# Mutating a nanobody against an archaeal DUF4443 protein

A lone methionine sits on a strand beside helices rich in leucine, alanine and lysine. This is the site our nanobody faces on its target, an archaeal DUF4443 domain-containing protein. Nothing here is measured: every structure and every effect on binding comes from computation.

Target: MERLAESKVVSVTETGVQLSKLGKQSLHKLLRQLSIKKILPLPESDLVIGSAAMSIHVIGAYRPGMTGVPQRDEAIKAGAEGTITVAAMGRKLVIPPDNKNLAVLAPRENARLREGFEPSDKDLVVIGFGKDSSRALAGALAAVLSLQER

Starting nanobody: QVKLEESGGGLVQAGGSLRLSCAASERTDDLVLMAWFRQAPGAEREFVAVIIWIGGSAYYADSVKGRFTISRDNAKVTVYLQMNNLKREDTAVYFCAVLRLDDSEFDVGDLAYWGQGTQVTVSS

Predicted structure:
Amino acid sequence: MERLAESKVVSVTETGVQLSKLGKQSLHKLLRQLSIKKILPLPESDLVIGSAAMSIHVIGAYRPGMTGVPQRDEAIKAGAEGTITVAAMGRKLVIPPDNKNLAVLAPRENARLREGFEPSDKDLVVIGFGKDSSRALAGALAAVLSLQER
Amino acid sequence: QVKLEESGGGLVQAGGSLRLSCAASERTDDLVLMAWFRQAPGAEREFVAVIIWIGGSAYYADSVKGRFTISRDNAKVTVYLQMNNLKREDTAVYFCAVLRLDDSEFDVGDLAYWGQGTQVTVSS
């Protein structure tokens, strides 16, 4: 009984790990197709007081003239309260269109984003926020989808 | 947990149409997105289409853009894939996936649940 249960547990665990690995690989392929490098929660964010926040690092997505407004609008449609679009400009993280330096506006948040993502020049960090993490993430993802022409 | 049941697959002639359905068994309170993937014999599973659950923003693989449409029915907790102008290269098992955000888990790759798949075969 115990040896049979241990054998079945090992087999189920190995099968479950393999299925989970294939699911992870497929999802990661989608994320890379969207230029998403990493997704991180931002608990108790100084930028979005009183809301849950989820952040997405998007490789090379900054374009001159960005305002973040189209991203915010798509996030609201997805059930979030909004987004904040952060751009890496050289060594600085800034918020378009005024390009205010995040290290001045929110030093703790600037440090968290740099440590968690290590963004390169012209990368974006899209921060979705809402009443819970699911809505924050859905909003951030909807905003990232809006960066694609389709 | 979330159980997914795909349906609507079958044999269809090239140029024809099919509509796939995928019903989720649970509430959508923490659903973030639903997606379709496919796997042809001897190939890796590939992305087809995704829809953000609230609001319905969608994104498509280049190979199906303009031919396939993803949509959803909130009341039935069901995602659809309308496949038009089918080609032989669309032959595959089609898998539904859902991403939900559990407060206890933040690895996005571990949040996906998959159905058993439905076969689509496109003949000449």

Numbering runs sequentially along each chain, with no antibody scheme. Mutations are always in the binder, and each mutant is built on and compared with the working design, the best so far.

1. Q: Binder V32 in CDR1 rests on target S134, L137 and A138, and Y59 in CDR2 on target L30, L34, L145 and Q148. Can V32->K/Y59->S out-bind the starting design in the prediction? A: No, it is predicted to fall far short. The pose shifts, the lysine keeps only target S134, and the serine scarcely reaches its neighbors. Both mutations plausibly give up hydrophobic contact.

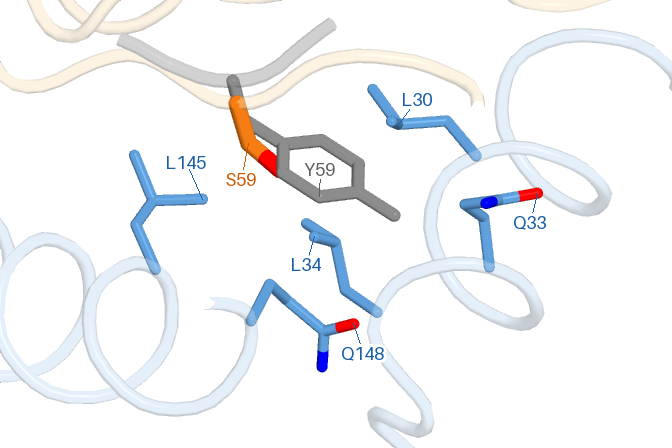
Y59->S near target L30, L34, L145 and Q148, with the old side chain gray, the new one orange and target residues blue. These views use one predicted model apiece and draw its polar contacts as dashes; the discussion ignores those that don't recur across predictions.

2. Q: In CDR2, I52 lies against target A138, A142 and L145, I54 meets target A78, and G55 grazes target K77. Is I52->A/I54->K/G55->N predicted to bind weaker or stronger? A: Far weaker, by prediction. No reliable pose emerges. Losing two nonpolar anchors is a reasonable suspect, though the mutations cannot be separated.

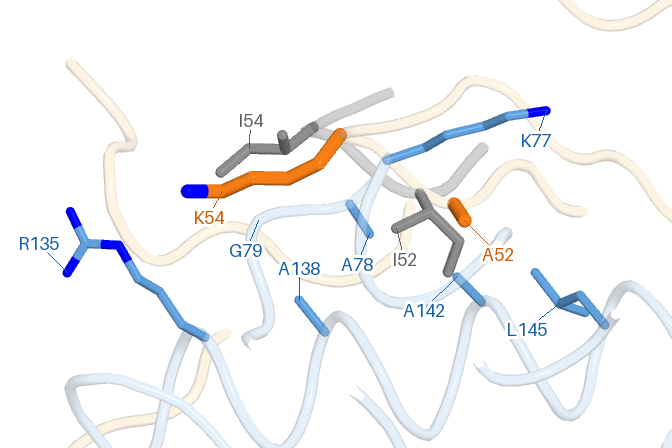
I52->A/I54->K near target A78, A138, A142 and L145.

3. Q: In CDR1, the backbone of D30 hydrogen-bonds to target S134, while its neighbor L31 has no lasting contact. Is the predicted effect of D30->N/L31->I positive, negative or null? A: Positive, and this becomes the working design. The asparagine only brushes target D132 and S134, and the isoleucine makes no stable contact. Removing a negative charge near target D132 may help, but the contacts do not explain the gain.

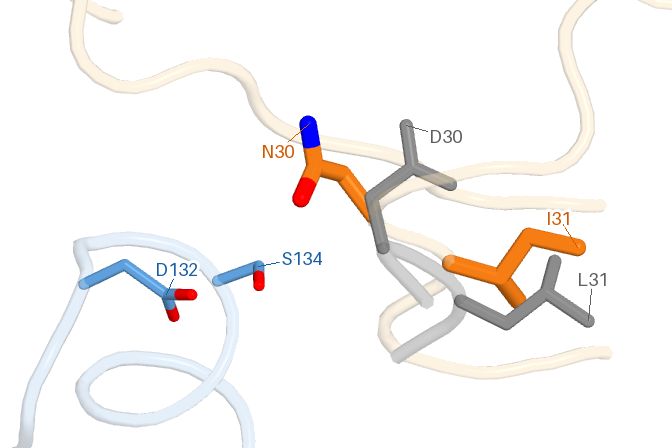
D30->N/L31->I near target D132 and S134.

4. Q: L99 in CDR3 only skims target L141. Does L99->G leave modelled binding better or worse? A: Far worse, in the prediction. The pose moves, breaking the hydrogen bond from binder S57 to target E74 and the salt bridge from binder D110 to target K24. The leucine may brace CDR3, a job flexible glycine would do poorly.

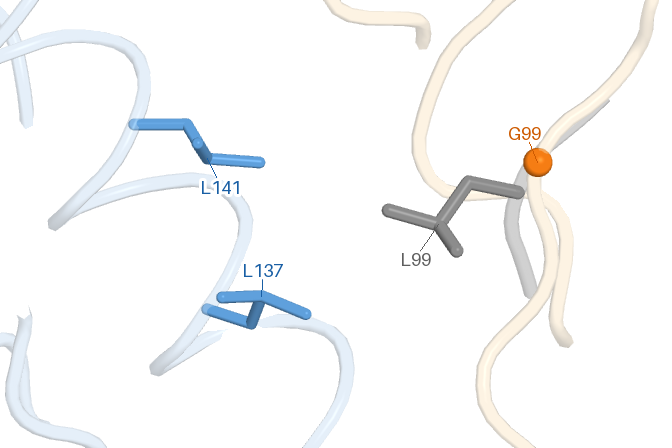
L99->G near target L137 and L141.

5. Q: Binder Y59 now covers target L34, L145 and Q148. With Y59->E, would predicted binding get stronger? A: No, it is expected to stay about the same. Glutamate keeps target L145 and Q148, despite the like charge of target E149 nearby. Reach may matter more here than an aromatic ring.

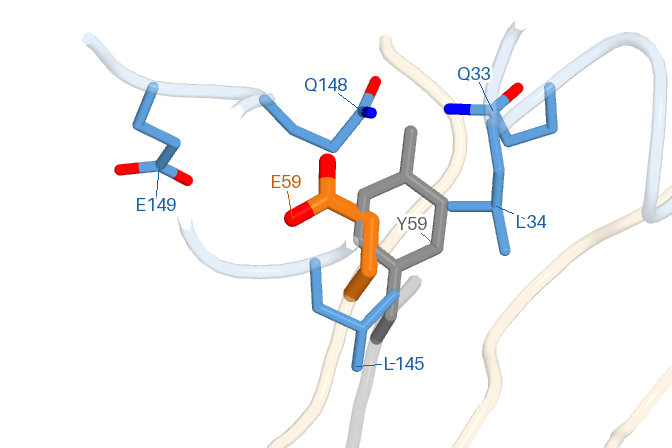
Y59->E near target L34, L145, Q148 and E149.

6. Q: In CDR3, D103 hydrogen-bonds to target S133, F106 sits on target I39 and M54, and D110 pairs with target K24. Can D103->S/F106->I/D110->E beat the working design? A: No, the prediction is a tie. Those interactions fade as the pose shifts, while the backbone of binder N30 gains a hydrogen bond to target S134. The contacts do not show why so much loss costs so little.

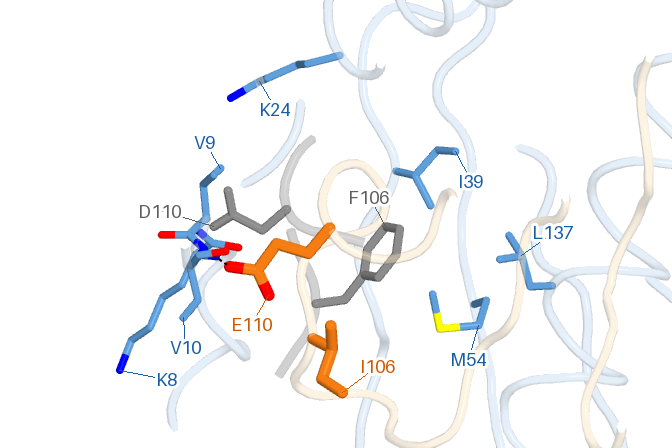
F106->I/D110->E near target V9, K24, I39 and M54.

7. Q: Binder I54 touches target A78, while T28 in CDR1 and E105 in CDR3 have no regular partner. Would T28->S/I54->N/E105->Y be expected to bind weaker or stronger? A: Weaker, as modelled. The pose shifts, although the asparagine still meets target A78 and binder G55 gains a backbone hydrogen bond with target K77. A polar amide may suit that alanine poorly, but the other mutations could contribute.

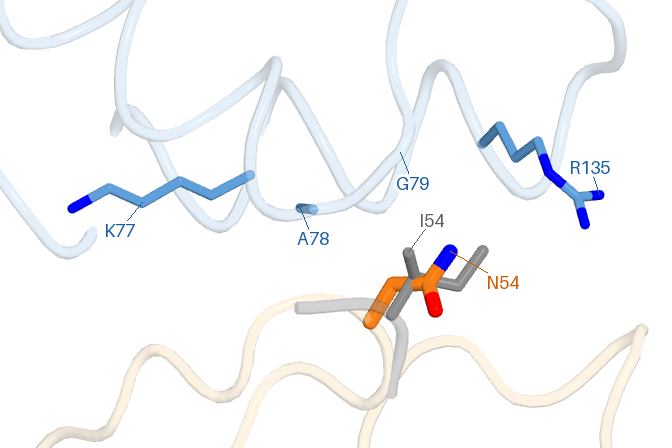
I54->N near target K77, A78, G79 and R135.

8. Q: V108 in CDR3 nestles against target L27 and I39. Is the modelled effect of V108->I positive, negative or null? A: Null. The isoleucine keeps target I39 but loses target L27, and binder I54 picks up target G79. This greasy patch seems to tolerate an extra carbon without rewarding it.

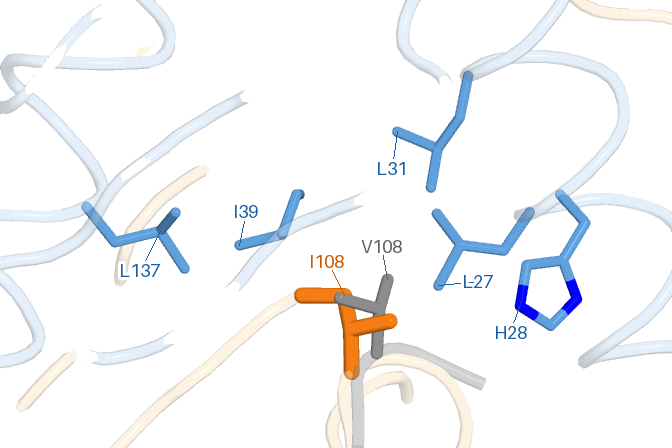
V108->I near target L27, L31 and I39.

9. Q: Binder I54 leans on target A78. Does I54->V leave computed binding better or worse? A: Worse, by prediction. Valine only grazes target K77, A78 and G79, and the pose shifts. This mutation comes alone, suggesting that isoleucine's extra carbon helps seat CDR2.

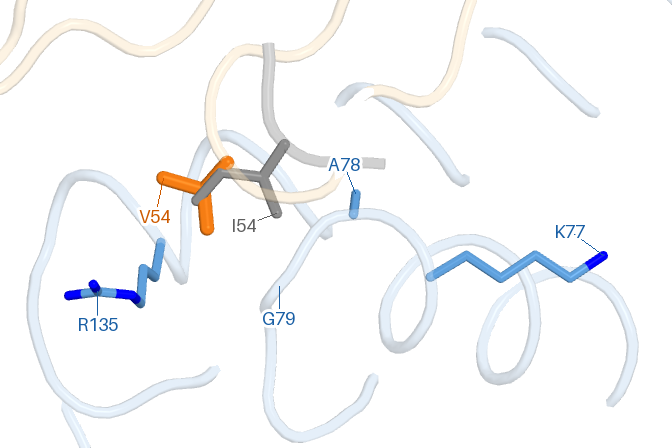
I54->V near target K77, A78 and G79.

10. Q: Binder D103 hydrogen-bonds to the backbone and side chain of target S133, and G109 in CDR3 lightly touches target K24 and L27. Would D103->S/G109->A be expected to strengthen binding? A: No, predicted binding stays about level. The serine loses both bonds and the alanine finds no steady partner. Those bonds again look dispensable, perhaps because water can replace them.

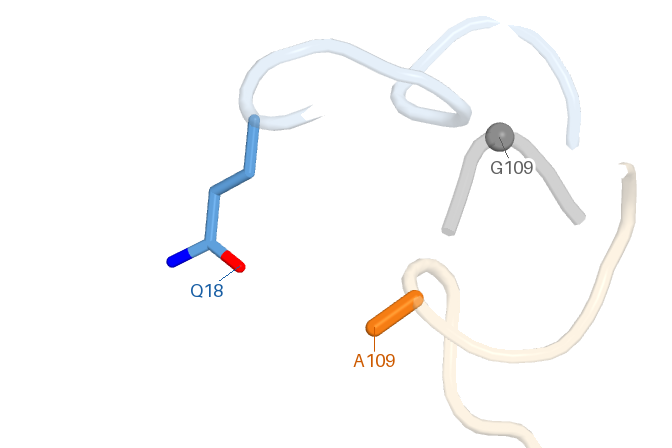
G109->A with target Q18, the old binder laid onto the new pose.

11. Q: Binder N30 brushes target D132 and S134, while L101 in CDR3 spans target M54, S133, S134 and L137. Can N30->D/L101->A out-bind the working design in the prediction? A: No, it is computed to fall short. The aspartate restores the backbone hydrogen bond to target S134, but the alanine reaches only that same serine. Lost hydrophobic contact and the returning charge could both matter.

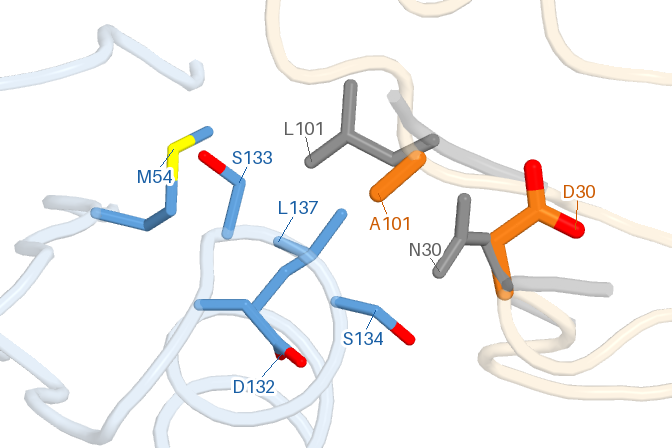
N30->D/L101->A near target M54, D132, S134 and L137.

12. Q: Binder D103 bonds to target S133, V108 contacts target L27 and I39, and D110 pairs with target K24. Is D103->N/V108->L/D110->W predicted to bind weaker or stronger? A: Weaker, as computed. In a shifted pose, the leucine keeps only target L27 and the other two disengage. The salt bridge has gone before without a net cost, so tryptophan's bulk may be the trouble.

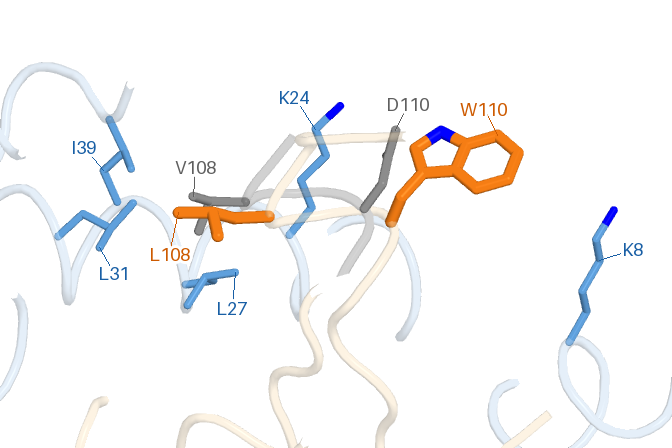
V108->L/D110->W near target K24, L27 and I39.

13. Q: Binder N30 lies loosely by target D132 and S134, L33 in CDR1 skims target L141, and Y59 covers target L34, L145 and Q148. Is the predicted effect of N30->F/L33->E/Y59->N positive, negative or null? A: Strongly negative, with no trustworthy pose. A charge facing target L141 seems unfavorable, but a bulky ring at binder position 30 or a short side chain at 59 could also be responsible.

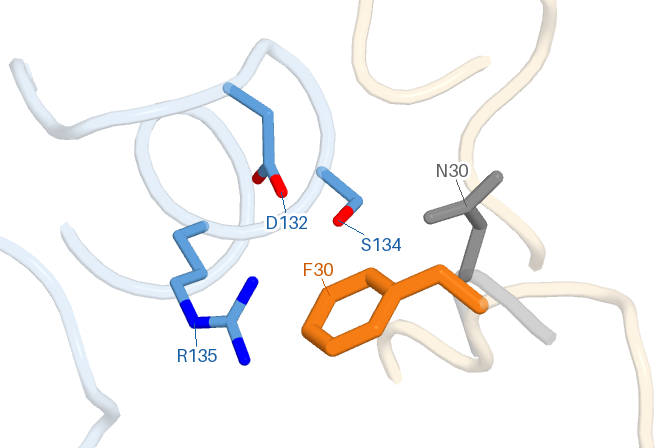
N30->F near target D132, S134 and R135, the mutant laid onto the earlier design's pose.

14. Q: Binder L33 just reaches target L141, E105 has no settled contact, and V108 meets target L27 and I39. Does L33->F/E105->Y/V108->L leave predicted binding better or worse? A: Better, as modelled, and all three mutations carry forward. The phenylalanine presses against target L141, the tyrosine stays unengaged, and the leucine lightly touches target L27, L31, I39 and L137. The ring plausibly fills a hydrophobic gap, though it is never tested alone.

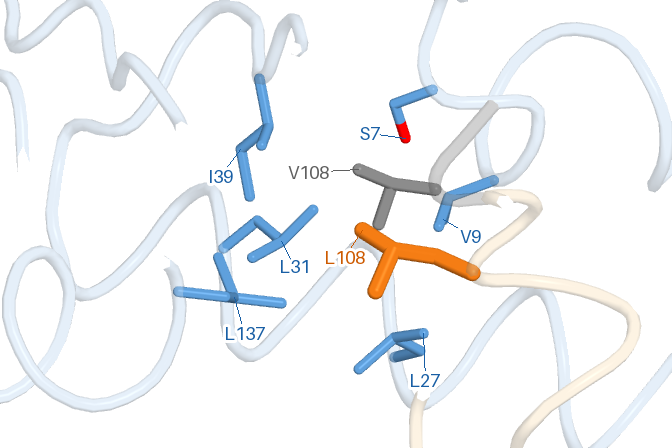
V108->L near target L27, L31, I39 and L137.

15. Q: Binder I54 now rests on target A78 and G79, while G55 grazes target K77 and G109 grazes target K24. With I54->V/G55->I/G109->A, would modelled binding get stronger? A: No, it is predicted to weaken sharply, and no dependable pose forms. I54->V is already unfavorable alone, and branched isoleucine may strain a turn that suits glycine.

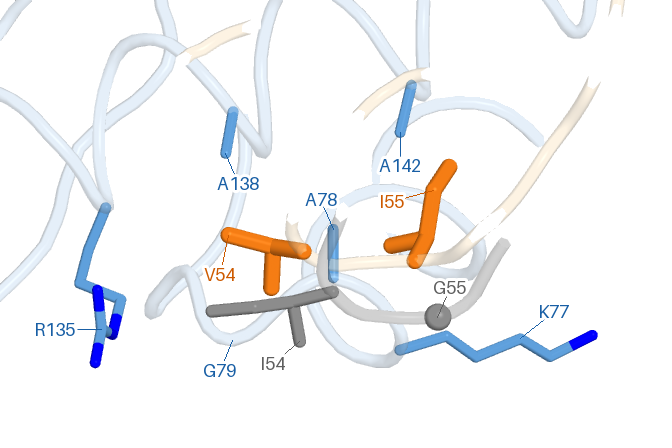
I54->V/G55->I near target K77, A78 and G79.

16. Q: Binder G109 makes only glancing contact with target K24. Can G109->D be expected to out-bind the working design? A: Yes, it is predicted to, and the mutation is kept. The aspartate lies against target K24 and hydrogen-bonds to target H28, while binder I54 gains target R135. A carboxylate likely suits this lysine and histidine pair, offering polar contact that glycine and alanine cannot.

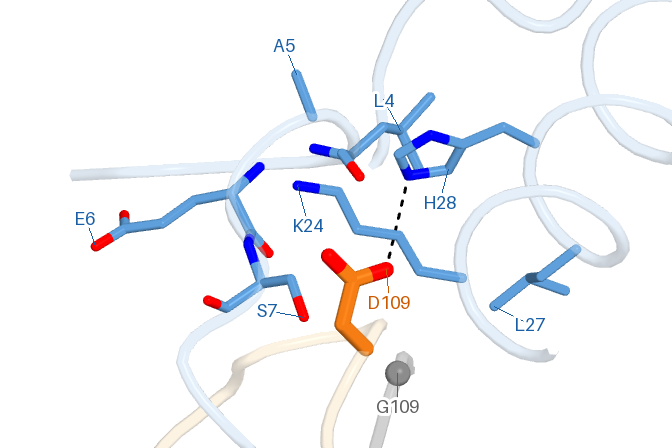
G109->D near target K24, L27 and H28.

The best design carries D30->N/L31->I/L33->F/E105->Y/V108->L/G109->D. It is predicted to bind far better than the start, with a confidently modelled interface.

Final nanobody: QVKLEESGGGLVQAGGSLRLSCAASERTDNIVFMAWFRQAPGAEREFVAVIIWIGGSAYYADSVKGRFTISRDNAKVTVYLQMNNLKREDTAVYFCAVLRLDDSYFDLDDLAYWGQGTQVTVSS

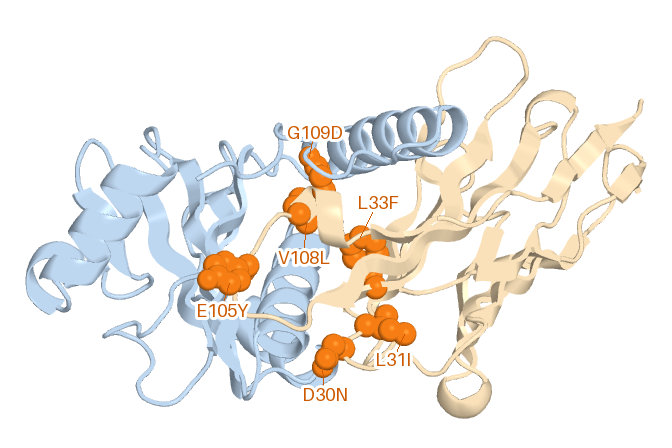
The final complex, target pale blue and binder pale orange, with side chains that differ from the start as orange spheres.

So what does this target want? The predictions favor nonpolar cover for its helices: binder V32, F33, I52 and L101 over the stretch from target S134 to L145, and a full-length isoleucine at binder 54 against target A78. Binder L99 appears important despite its modest contact. Near target L27 and I39, binder 108 accepts valine or isoleucine, and is leucine in the best design.

Around that core, the predictions favor aspartate at binder 109 facing target K24 and H28, a long side chain at 59, and tentatively neutral asparagine at 30. Framework residues contribute too, with binder F37, F47 and W114 along the helix spanning target G23 to L30, and binder E44 paired with target K29. Binder D103, F106 and D110 look more negotiable.

The predictions argue against shortening binder I54 or L99. On the less direct evidence of combined mutations, they also suggest avoiding charges at binder 32 and 33, trimming I52 or L101, replacing G55, and tryptophan at 110.